User: What is the target, and where is its site?

Expert: It is the energy transducer TonB from Rhodocyclaceae, possibly just one domain. The site is mainly a helical face, with alanines and glycines lying between charged residues, bordered by strands and a loop.

User: The TonB sequence is: MSPDTLRAYTIALGASAGRLRRYPALARERGWEGRVEVVVALLPGMAQPRVSLKQSSGHELLDEQALRMVRGAVDNVPLPEGLRGRTITVRLPVEFSLAAE

The starting 76-residue minibinder is: MKELLEKIKANPKNRIKFKPDSNSEPLPIKTEDGEALIYYMPNMGLIVVIKKKDGSSSAYRLSFEQEKELIKILLS

How do they meet?

Expert: Every structure here is modelled, and every binding verdict is a prediction, not a measurement. The binder's strands bring Leu27, Ile38, Tyr40 and Leu46 against the target helix around Ile11 and Ala15. Its second helix covers target Ala8, Ala12 and Arg19, and its loop residue Pro42 meets target Pro93. Each candidate carries binder mutations and is compared with the parent sequence, the best design so far.

User: Leucine in place of Pro26, histidine for Leu27, phenylalanine for Tyr40 and histidine for Phe64: keep or toss, binding-wise?

Expert: Toss; predicted binding worsens sharply. The candidate has no reliable placement on TonB, so its contacts are unknown. In the parent, Leu27 lies against target Asp4, Arg7, Ala8 and Ile11, and Tyr40 hydrogen-bonds to the target's Gly14 backbone. Histidine is more polar than leucine, and phenylalanine lacks tyrosine's hydroxyl; either might matter.

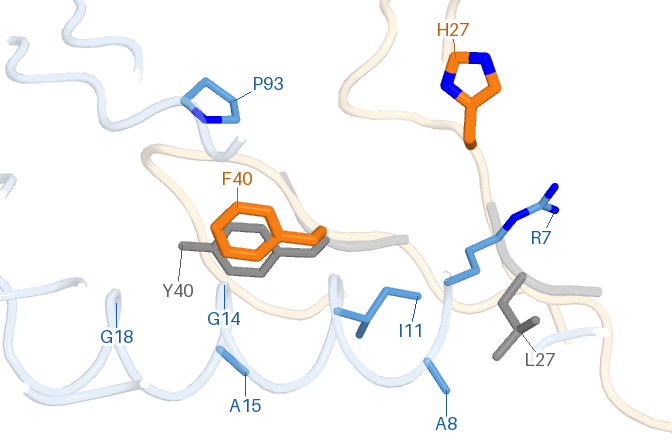
Phenylalanine for Tyr40 and histidine for Leu27 near target Arg7, Ile11 and Gly14, with old side chains gray, new ones orange and target residues blue. Here and below, any dashes link polar atoms that lie close in one sampled model; a bond that most other predictions lack is treated as absent in the text.

User: Is arginine in place of Glu25, with lysine for Tyr40, phenylalanine for Leu46 and aspartate for Glu67, likely to strengthen binding?

Expert: No, it probably weakens it greatly, and the model finds no dependable arrangement. Lysine puts a charge where Tyr40's ring covers target Ile11, Gly14 and Ala15. Aspartate may also be too short to keep Glu67's salt bridge with target Arg19.

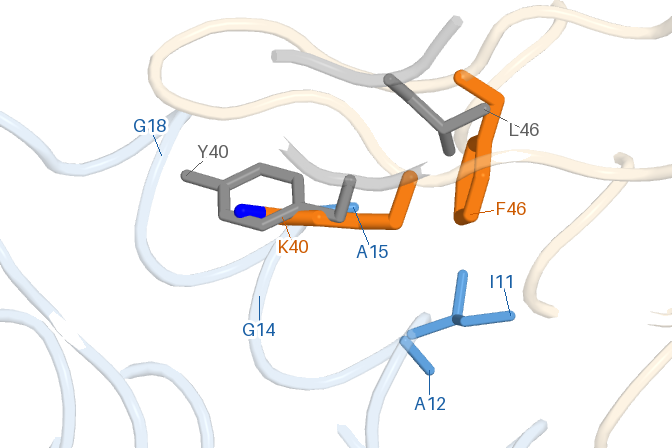
Lysine for Tyr40 and phenylalanine for Leu46, beside target Ile11, Gly14 and Ala15.

User: Is binding worse or better with valine in place of Pro26 and serine for Leu27?

Expert: Worse, by prediction, and the docking is uncertain. Pro26 only grazes target Arg7, though it may stiffen its loop. Small, polar serine probably cannot replace Leu27's broad nonpolar contact.

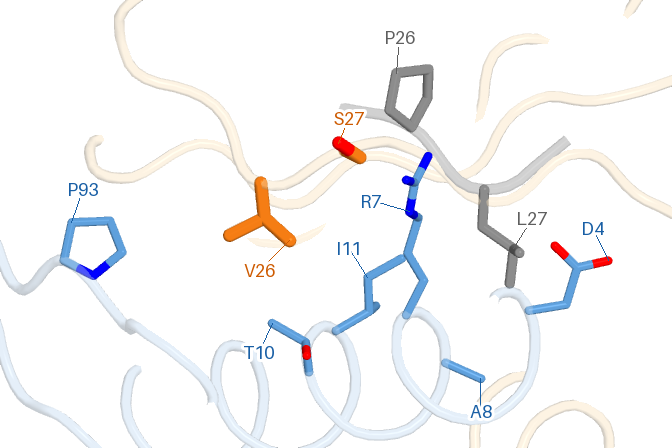
Serine for Leu27 and valine for Pro26, overlaid on the parent's pose near target Arg7 and Ile11.

User: Say what aspartate in place of Phe64 and methionine for Ile71 do to the interaction.

Expert: They are predicted to loosen it greatly, leaving no trustworthy complex. Phe64 rests against target Arg19, and Ile71 against target Ala12. Aspartate complements arginine's charge but offers none of the ring's surface, which may be the greater need.

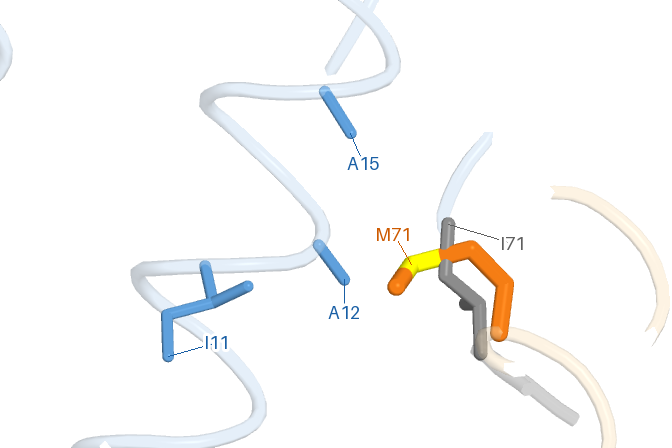
Methionine for Ile71, beside target Ile11, Ala12 and Ala15.

User: Does binding survive asparagine in place of Leu27, with methionine for each of Tyr40, Leu74 and Leu75?

Expert: No, it weakens severely in the prediction, with no settled placement. Leu75 covers target Ala8 and Ala12, while Leu74 just brushes Ala8. Methionine keeps both nonpolar, so the polar residue at 27 and the missing ring at 40 seem likelier causes.

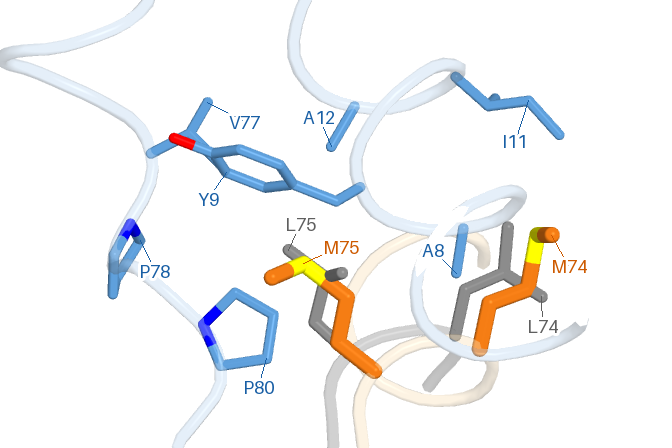
Methionine for Leu74 and Leu75, near target Ala8, Ala12 and Pro78.

User: Valine in place of Ile71 and threonine for Leu75: keep or toss?

Expert: Either; predicted binding is about the same, so the parent stays. Both positions leave target Ala12, and position 75 also leaves Ala8. Val71 skims target Ala15 and Arg19, Thr75 meets target Val77 and Pro78, and binder Leu27 loses target Ile11. The new contacts may offset the lost ones.

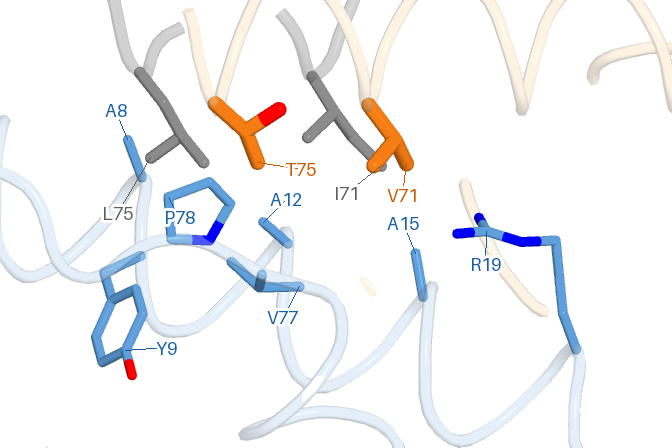
Threonine for Leu75 and valine for Ile71, near target Ala12, Val77 and Pro78.

User: Is isoleucine in place of Glu25, with asparagine for Tyr40, likely to strengthen binding?

Expert: No, it probably weakens it substantially, and the fit is unresolved. Asparagine can hydrogen-bond but is too small to cover the surface beneath Tyr40's ring. Isoleucine also removes a negative charge near target Arg7.

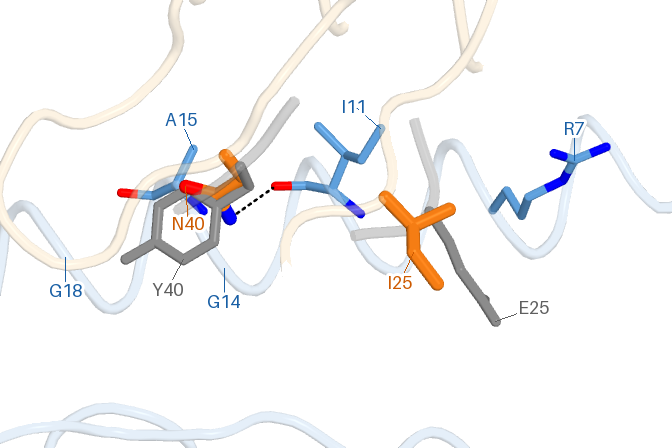
Asparagine for Tyr40 and isoleucine for Glu25, near target Arg7, Ile11 and Gly14.

User: Is binding worse or better with phenylalanine in place of Leu27 and tyrosine for Phe64?

Expert: Worse, the prediction says, without a convincing complex. A rigid ring may fit poorly in Leu27's place beside target Ala8 and Ile11, but the added hydroxyl near target Arg19 could also contribute.

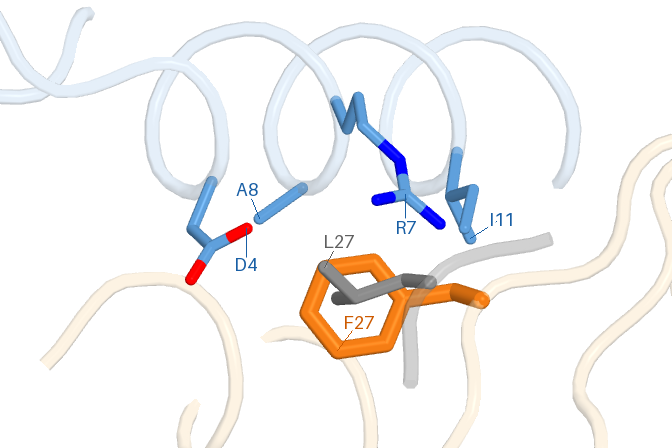
Phenylalanine for Leu27, beside target Asp4, Arg7, Ala8 and Ile11.

User: Say what aspartate in place of Asn11, isoleucine for Thr31, threonine for Ser56 and valine for Ile71 do to the interaction.

Expert: They tighten the predicted interaction, and this candidate becomes the parent sequence. Binder positions 11, 31 and 56 make no lasting target contact before or after, and Val71 meets target Ala12 just as isoleucine does. Binder Tyr40 gains target Leu92 but loses Ala15 and the Gly14 hydrogen bond. These contacts don't explain the gain, and no single mutation can claim it.

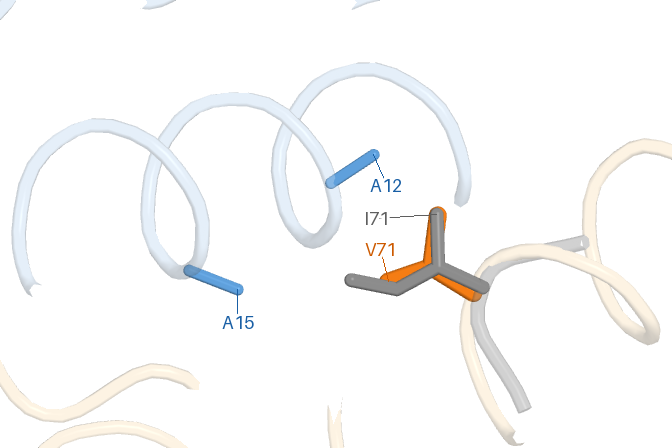
Valine for Ile71, beside target Ala12 and Ala15.

User: Does binding survive methionine in place of both Leu27 and Phe64 intact?

Expert: No, it is predicted to weaken. Met27 keeps target Asp4, Arg7 and Ala8 but loses Ile11, while Met64 still meets target Arg19. Binder Pro42 gains a backbone hydrogen bond with target Glu95, which binder Asn43 also touches. Flexible methionines may fit less snugly than the residues they replace.

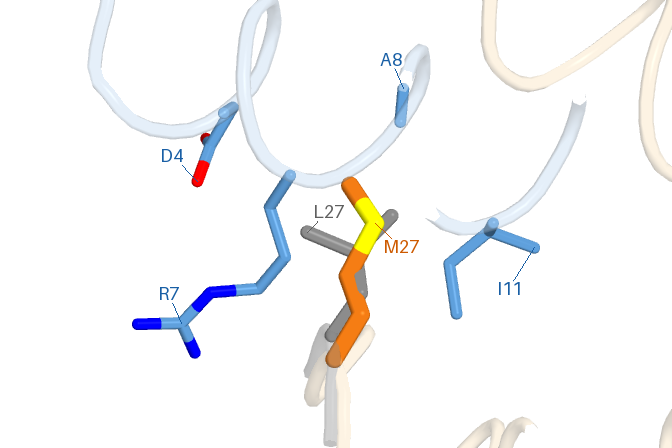
Methionine for Leu27, beside target Asp4, Arg7, Ala8 and Ile11.

User: Valine in place of Leu46 and isoleucine for Val49: keep or toss?

Expert: Keep; predicted binding improves greatly, and both mutations join the parent sequence. Leu46 presses against target Ile11 and Ala15, whereas Val46 only brushes them. Position 49 has no steady target contact either way. Binder Tyr40 leaves target Leu92 and regains Ala15 and the Gly14 hydrogen bond, while binder Lys68 comes near the like-charged target Arg19. Valine may make room for Tyr40, though isoleucine could help by stabilizing the strand.

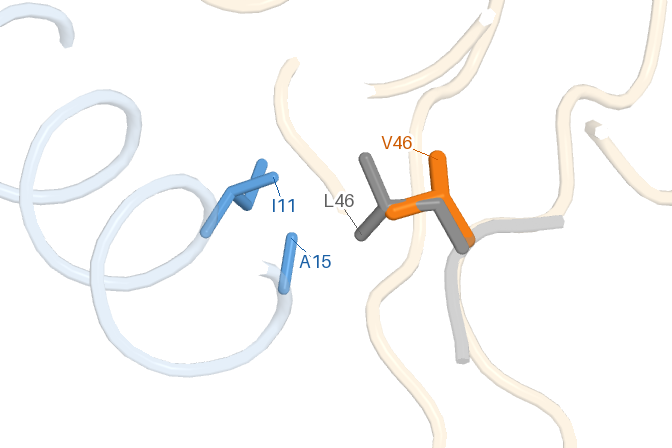
Valine for Leu46, beside target Ile11 and Ala15.

User: Is phenylalanine in place of Leu27, with histidine for Glu67, likely to strengthen binding?

Expert: No, it probably weakens it a great deal, and the placement is unreliable. Glu67 now touches target Ala15 as well as pairing with Arg19. Histidine cannot supply that negative charge, and the ring at 27 may again fit poorly.

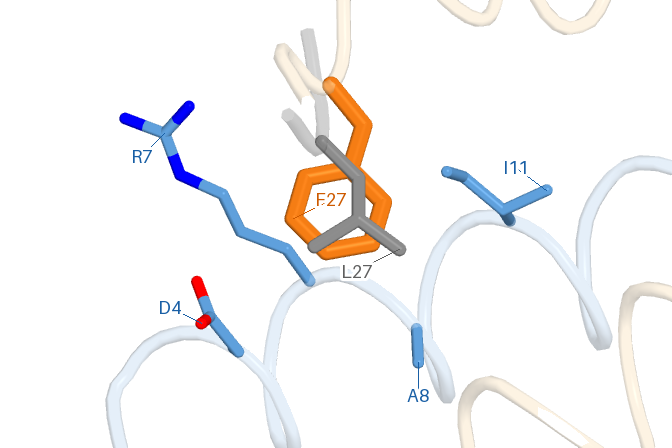
Phenylalanine for Leu27, near target Arg7, Ala8 and Ile11.

User: Is binding worse or better with phenylalanine in place of Leu27, glutamate for Pro42, leucine for Val46 and serine for Glu67?

Expert: Far worse, by prediction, with no clear docking. Serine gives up the salt bridge to target Arg19, and glutamate puts a charge where Pro42 meets target Pro93. Leucine at 46 appears in earlier parents that dock, so it is unlikely to explain this alone.

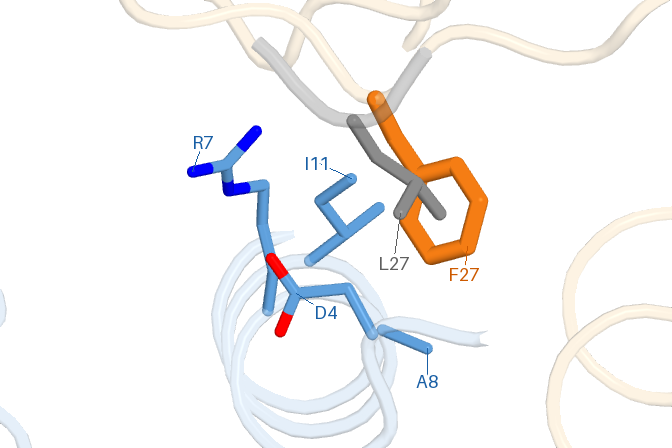
Phenylalanine for Leu27, with target Asp4, Arg7 and Ile11 nearby.

User: Say what tyrosine in place of both Glu25 and Leu27, leucine for Ile38 and phenylalanine for Glu67 do to the interaction.

Expert: They loosen it markedly in the model, which cannot place the binder with confidence. In this parent, Glu25 makes a salt bridge and a backbone hydrogen bond with target Arg7. The candidate removes the charge partners of both target Arg7 and Arg19, and reshapes two side chains touching target Ile11, any of which could hurt.

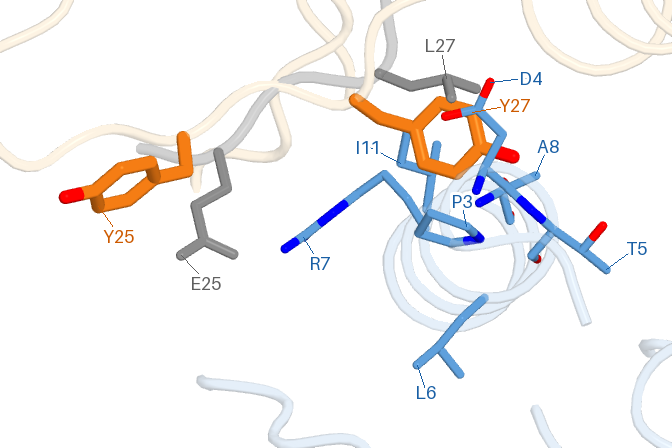
Tyrosine for Leu27 and Glu25, overlaid on the parent's pose near target Asp4, Arg7 and Ile11.

User: Does binding survive valine in place of Leu27, leucine for Phe64, glutamine for Glu67 and arginine for Leu75?

Expert: No, predicted binding falls steeply, and the arrangement is indeterminate. Valine has less reach than Leu27, glutamine lacks the charge that pairs with target Arg19, and arginine brings a charge against nonpolar target Ala8. Their separate effects are unknown.

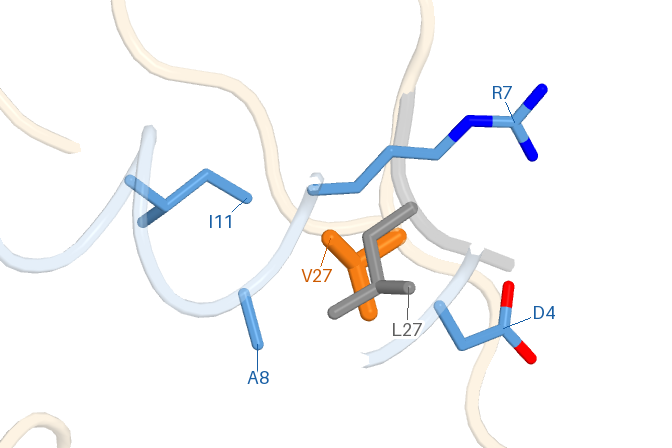
Valine for Leu27, beside target Asp4, Arg7, Ala8 and Ile11.

User: Leucine in place of Glu25, phenylalanine for Leu27, arginine for Ile38 and lysine for Phe64: keep or toss?

Expert: Toss; predicted binding is much worse, with no credible complex. Positive charges replace nonpolar contacts with target Ile11 and Arg19, and target Arg7 loses its acidic partner. That probably suits an arginine-bearing helix poorly.

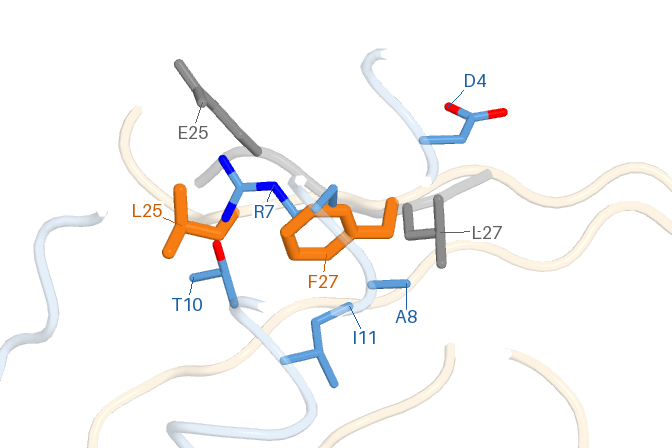
Phenylalanine for Leu27 and leucine for Glu25, overlaid on the parent's pose near target Arg7 and Ile11.

User: Is isoleucine in place of Pro26, with glutamine for Lys68, likely to strengthen binding?

Expert: No, it probably weakens it greatly, and the binder's position becomes uncertain. Glutamine removes a like charge beside target Arg19, but Lys68 also lies against that residue. Losing this contact could matter, as could losing proline's rigidity next to binder Glu25 and Leu27.

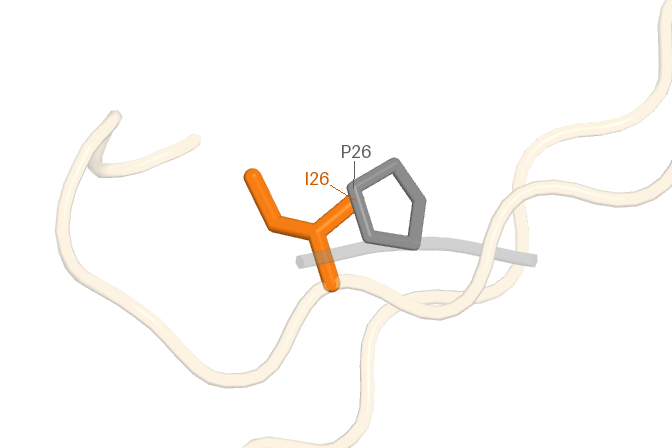
Isoleucine for Pro26, overlaid on the parent's pose, with no target residue close enough to draw.

User: Which design comes out best overall?

Expert: The one carrying Asp11, Ile31, Val46, Ile49, Thr56 and Val71. Its modelled interface is confident, and its predicted binding is far better than the starting design's.

Its sequence is: MKELLEKIKADPKNRIKFKPDSNSEPLPIKIEDGEALIYYMPNMGVIVIIKKKDGTSSAYRLSFEQEKELVKILLS

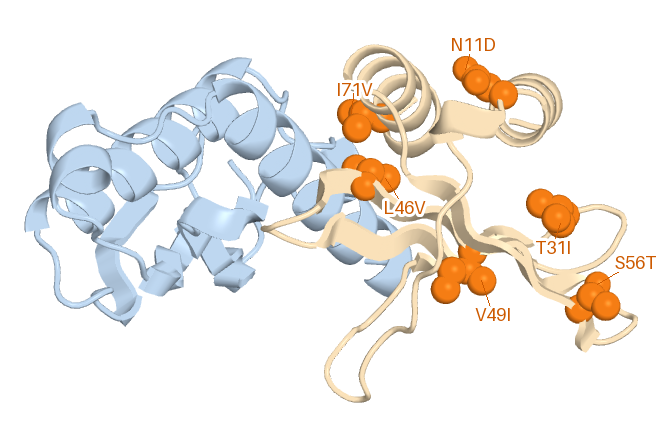
The final complex, with the target pale blue, the binder pale orange and side chains that differ from the start as orange spheres.

User: What does this target want from a binder?

Expert: The predictions favor nonpolar cover for the target helix, flanked by acidic partners for its arginines. On the binder, that means Leu27 and Ile38 against target Ile11, and Tyr40 over target Gly14 and Ala15, with its backbone hydrogen bond to Gly14. Val71, Leu74 and Leu75 cover target Ala12 and Ala8, and Pro42 meets target Pro93. Glu25 pairs with target Arg7 and Glu67 with target Arg19, which Phe64 and Lys68 also touch.

The models tolerate smaller side chains at binder positions 71 and 75, and favor valine at 46 together with isoleucine at 49. They disfavor candidates that replace Leu27, Tyr40 or Phe64, remove either glutamate, change Pro26, or put charges on the nonpolar face. Every mutation comes with others, so these preferences rest on combinations rather than isolated effects.